Q: The target is a putative toxin-antitoxin system toxin component of the PIN family, from bacteria.

Target sequence: MRPLRVVLDTNVLLSALLFRSGRLRWIEHLWVRGQIVPLVSKATTEELIRVLEYPKFRLSPLERQTVLEAFLPFAEAVFVEGSAGSPPCRDPHDVPFLALARRGHANYLVSGDADLLSVKESPPFSIVTPEAFKTILNSIKGIQ

Starting binder: MTLKELIEELKEAQKDVFKLFLQWFEQEKDDGESDEAEEELLEAARKKFKEALKRVEKAIEEEEEQ

All structures and outcomes here are computed, and none has been measured experimentally.

Is F25I predicted to strengthen or weaken binding?

A: It is predicted to weaken it greatly. F25, on the binder's first helix, lies against the target's K42, T45, E46 and I49. Isoleucine no longer reaches I49, and the binder's F21 loses target T45. A shorter, branched side chain probably covers this helical face less well than a ring.

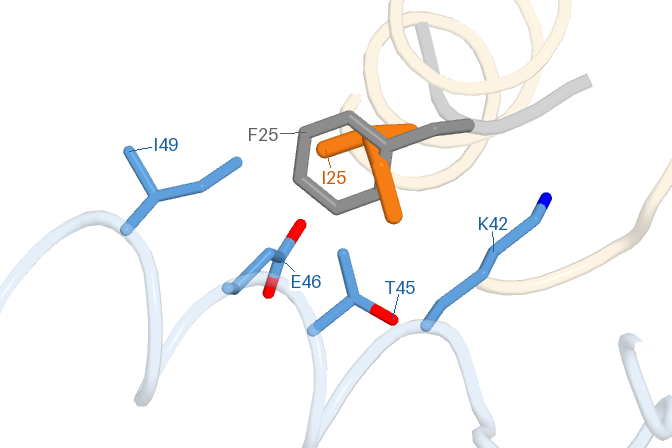
F25I beside target K42, T45, E46 and I49, with the old side chain gray, the new one orange and target residues blue. The close-ups each come from a single predicted structure, whose polar contacts are dashed; some don't hold up in repeat predictions, and the text doesn't count them.

Q: Does F25Y/R46F/L53Y outperform the parent, the best design so far?

A: No, it is predicted to do far worse, with no reliable placement on the target. In the parent's second helix, R46 hydrogen-bonds to the backbone of target A75, which a phenylalanine side chain cannot do, and L53 touches target F74. The three effects cannot be separated.

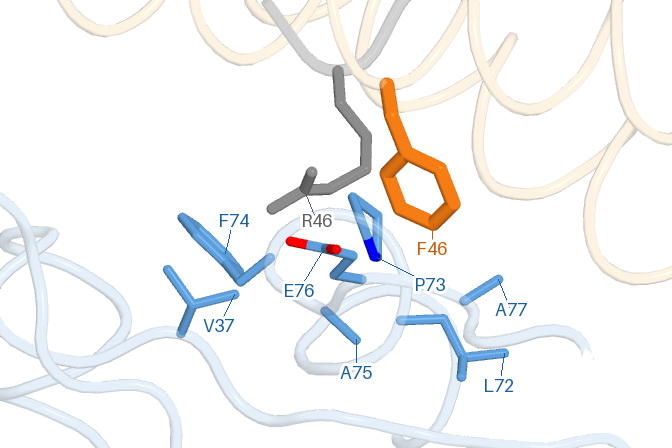
R46F with target V37 and L72 through A77.

Q: Is binding preserved in W24F/E39A/L53K?

A: No, predicted binding is sharply reduced, and the binder's position becomes uncertain. The parent's W24 rests against target S41, K42 and A77, while E39 only grazes target F79. Shrinking that ring or putting a charge beside target F74 could each be costly.

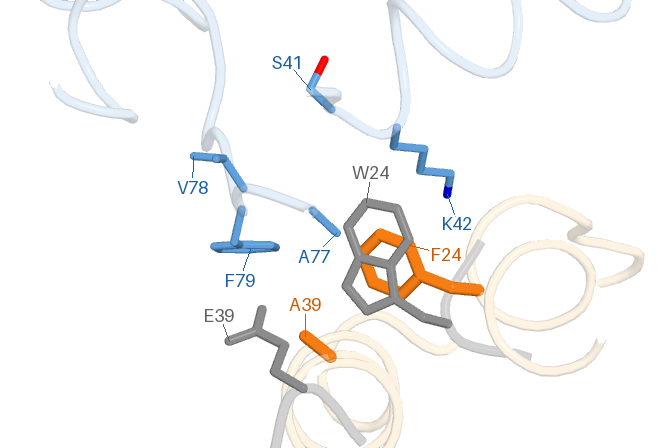
W24F and E39A with target S41, K42 and A77 through F79.

Q: So if I introduce W24Y, does binding go down?

A: Yes, it drops steeply in the prediction, leaving no dependable binding arrangement. Tyrosine is still aromatic, so tryptophan's larger double ring seems to matter between target K42 and A77.

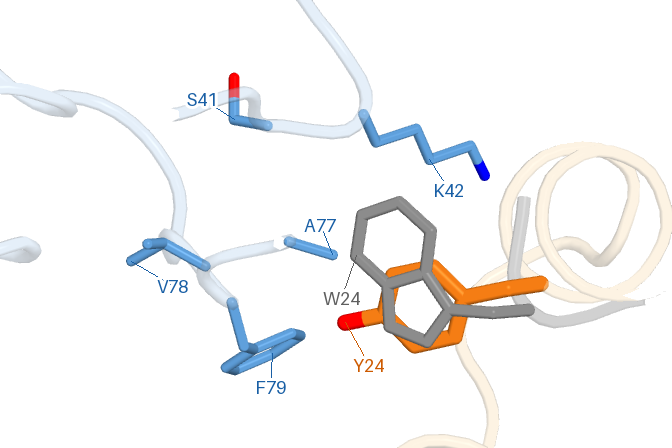
W24Y with target S41, K42 and A77 through F79.

Q: Would W24E/E39R/R46W strengthen or weaken binding?

A: It is predicted to weaken it greatly, and the complex is poorly defined. The binder gives up both the W24 ring and the arginine that bonds to target A75, though no single mutation can be blamed.

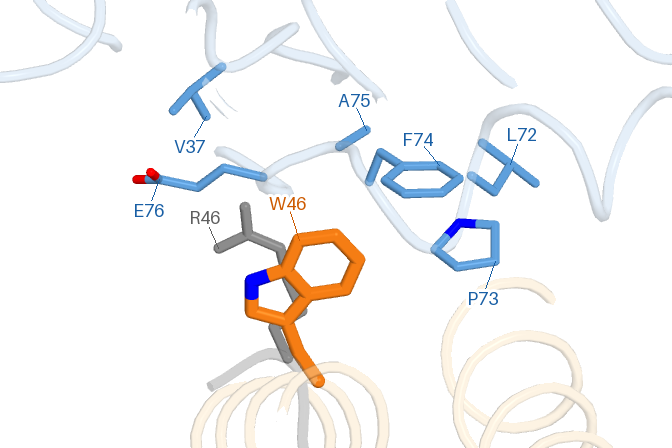
R46W with target V37 and L72 through E76.

Q: Does Q14I/W24N/F25H beat the parent?

A: No, it is predicted to fall far behind, without a trustworthy fit. Isoleucine cannot reproduce the side-chain hydrogen bonding of Q14, which meets the backbone of target E69, and two large aromatics become smaller polar residues. Any of these could contribute.

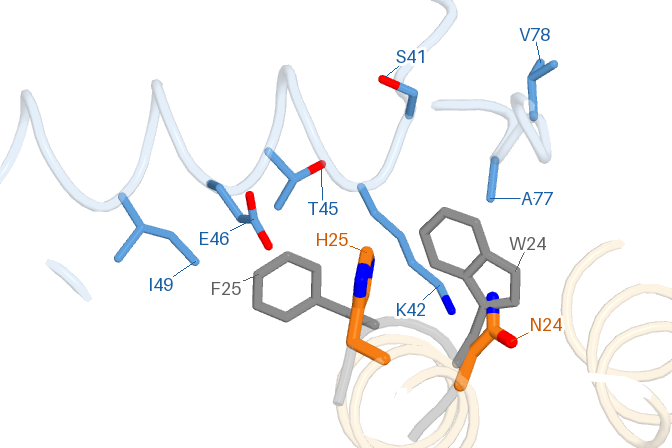
F25H and W24N laid onto the parent's pose, with target S41, K42, T45, E46, I49, A77 and V78.

Q: Does binding survive F25R/D35S/R46F?

A: No, predicted binding is much reduced, and the docking is uncertain. The binder's D35 has no stable target contact, so likelier causes are exchanging the F25 ring for a charge beside target K42 and losing the R46 hydrogen bond.

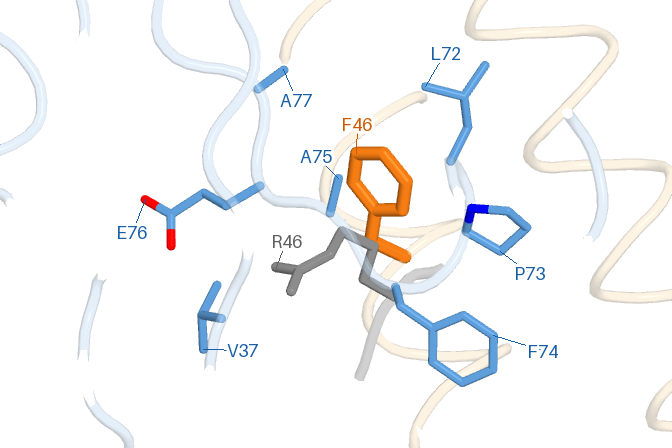
R46F with target V37 and L72 through A77.

Q: If I introduce Q14G/F25H/K29E, does binding go down?

A: Yes, it is predicted to plunge, with no clear placement. Glycine removes the side chain beside target E69 and P73 and may loosen the helix, while histidine offers target I49 a less hydrophobic partner. K29, in the binder's loop, has no lasting contact to lose.

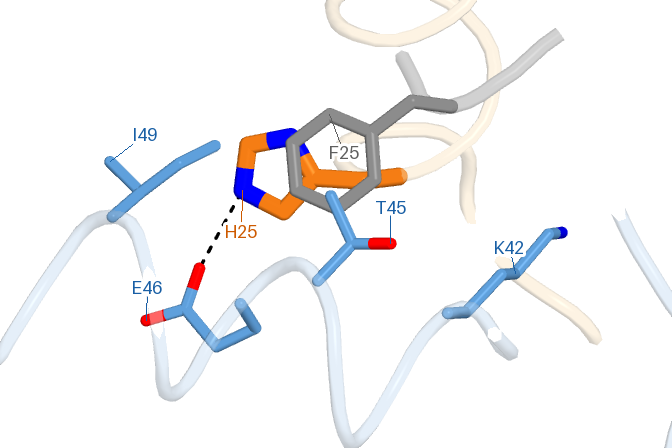
F25H with target K42, T45, E46 and I49.

Q: Is E39M predicted to strengthen or weaken binding?

A: It is predicted to strengthen it. Where glutamate on the second helix only brushes target F79, methionine settles against V78 and F79, plausibly because a flexible nonpolar chain suits these hydrophobic residues. The binder's D35 also gains F79, although F21 loses target A77. This variant becomes the parent.

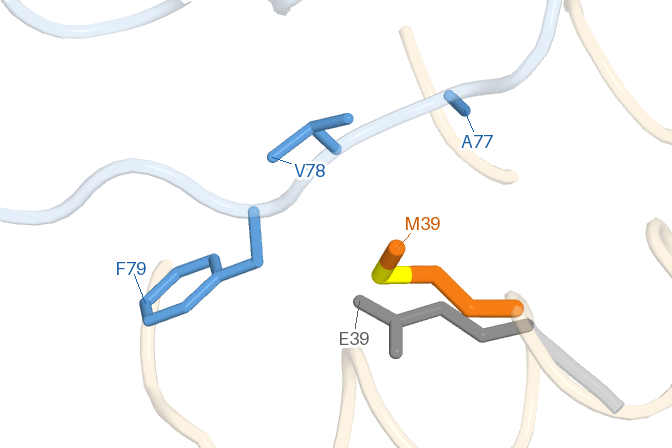
E39M with target A77, V78 and F79.

Q: Does Q14K/D35F/E38S outperform that parent?

A: Yes, it is predicted to, and all three mutations carry forward. K14 keeps glutamine's hydrogen bond to the target E69 backbone and its contact with P73. F35 gives up aspartate's salt bridge to target K42 but spreads across A77, V78 and F79, while the binder's M39 loses V78 and F79. S38, like E38, makes no steady contact.

Elsewhere, the binder's Q27 and D30 engage target K42, F18 gains P73, and W24 loses S41. Aromatic coverage by F35 is a plausible explanation, but it is not isolated.

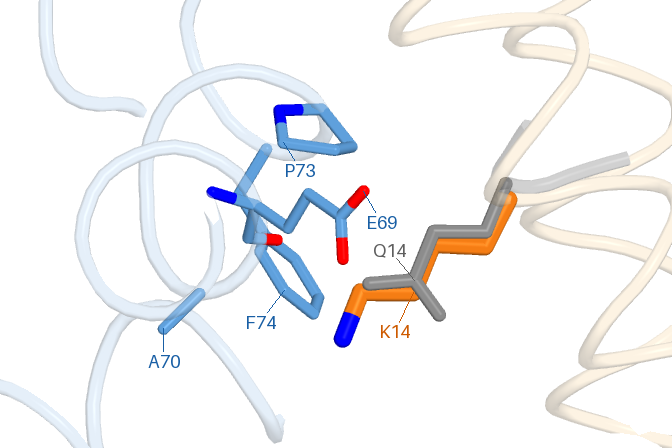
Q14K with target E69, A70, P73 and F74.

Q: Is binding preserved in F21L/F25E/E43A?

A: No, it is heavily reduced in the prediction. The binder's F21 spans target V40, T45 and L72, whereas leucine retains only L72. E25 loses target K42 and brings a negative charge close to target E46. Position 43 stays off the interface, so lost packing and charge repulsion are the likely costs.

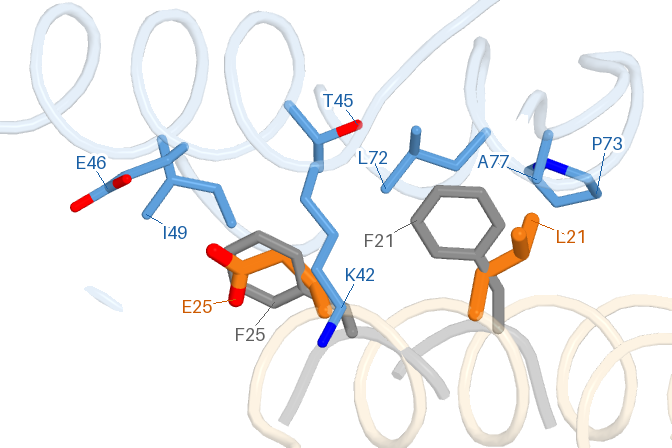
F25E and F21L with target K42, T45, E46, I49, L72, P73 and A77.

Q: So if I introduce V17A/L22M/E57F, does binding go down?

A: No, predicted binding goes up, making this the new parent. A17 still touches target P73, and M22 skims target I49 and L72. E57 has no stable contact, but phenylalanine there reaches target V32 and R33, and the binder's L53 picks up F74. Extending the interface along the second helix may explain the gain, though the mutations come together.

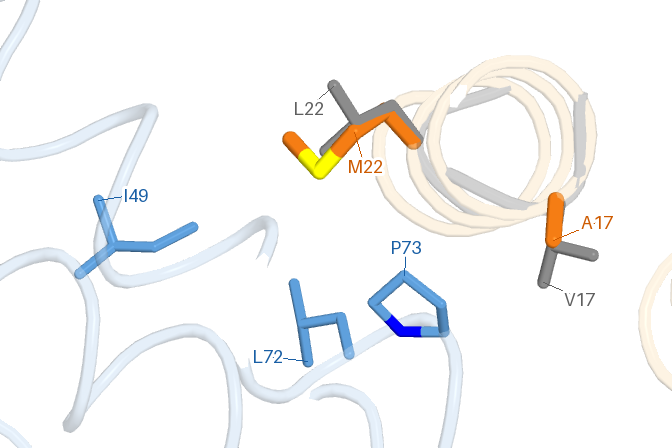
V17A and L22M with target I49, L72 and P73.

Q: Would K11R/W24F/D30K strengthen or weaken binding?

A: It is predicted to weaken it greatly. F24 only grazes target A77, losing tryptophan's packing and backbone hydrogen bond with K42. K30 also loses K42, and the binder's F35 slips off target A77 and V78. Position 11 has no steady contact either way.

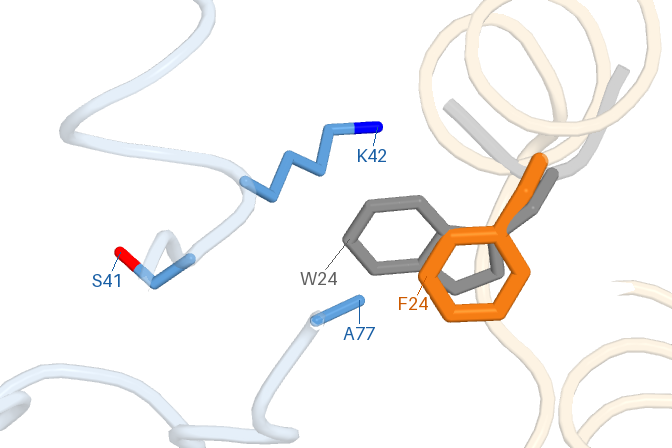
W24F with target S41, K42 and A77.

Q: Does I60E outperform the parent?

A: No, they are predicted to perform alike. Neither side chain at this second-helix position engages the target steadily, which probably explains the tolerance. The parent keeps I60.

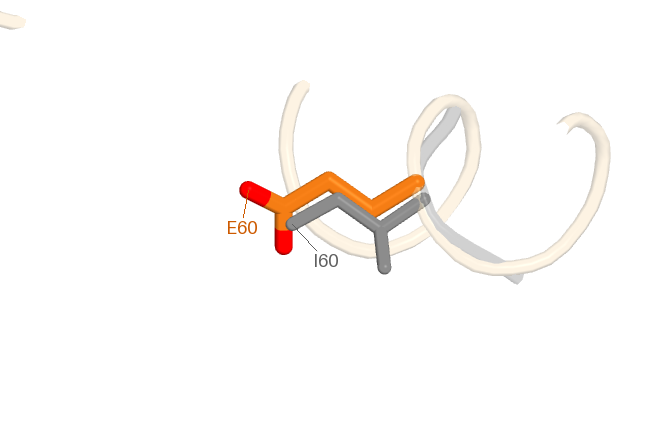
I60E, with no target residue close enough to be drawn.

Q: Is binding preserved with W24F alone?

A: No, predicted binding is much reduced. F24 again loses target K42 and scarcely reaches A77. The binder's D30 also loses K42, F35 loses A77, and F18 loses P73. New contacts, from binder F21 to A77 and a salt bridge from binder R46 to E76, do not compensate. Tryptophan's bulk appears to support the surrounding interface.

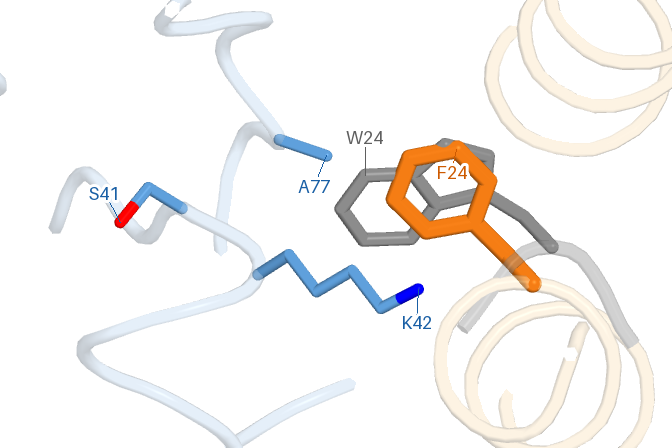
W24F with target S41, K42 and A77.

Q: If I introduce F21V/F25D/D31V, does binding go down?

A: Yes, it is predicted to fall sharply, with no credible docking. Both rings bordering target T45 disappear, and aspartate may repel target E46. The binder's loop residue D31 only brushes target F79, so it probably matters less.

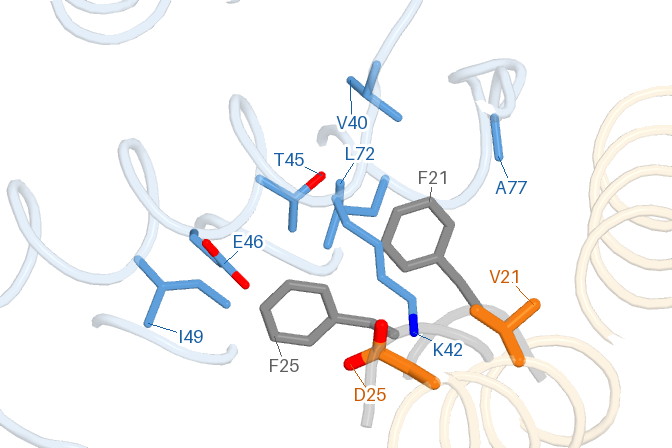
F25D and F21V laid onto the parent's pose, with target V40, K42, T45, E46, I49, L72 and A77.

Q: Which design is best overall?

A: The one carrying Q14K/V17A/L22M/D35F/E38S/E39M/E57F. It is predicted to bind far better than the start, with a confidently modelled interface.

Final binder: MTLKELIEELKEAKKDAFKLFMQWFEQEKDDGESFEASMELLEAARKKFKEALKRVFKAIEEEEEQ

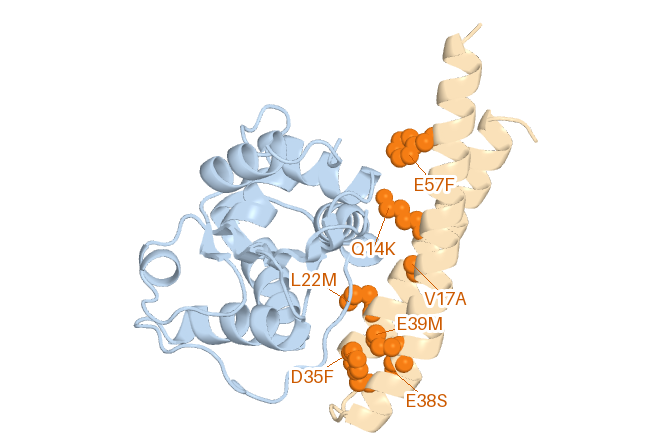
The final complex, with the target pale blue, the binder pale orange and side chains that differ from the start as orange spheres.

Q: What does this target want from a binder?

A: The predictions favor large aromatics on the first helix: F18 against target Q65, L68, E69, L72 and P73; F21 against V40, T45 and L72; W24 against K42 and A77; and F25 against K42, T45, E46 and I49. Single mutations support W24 and F25 most directly, while F18 is never varied.

On the second helix, they favor nonpolar side chains: F35 and M39 along the target's A77 to F79 stretch, and F49, L53 and F57 across its P73, F74, V32 and R33. Of these, only M39 is tested alone. Hydrogen-bond donors complete the interface, with binder K14 reaching the backbone of target E69 and binder R46 that of P73 through A75.

The predictions argue against smaller rings at binder position 24 and isoleucine at 25. With less certainty, since these changes come in combinations, they also disfavor shrinking F21, replacing R46 with an aromatic, or putting a polar or charged residue at 25, especially an acid beside target E46.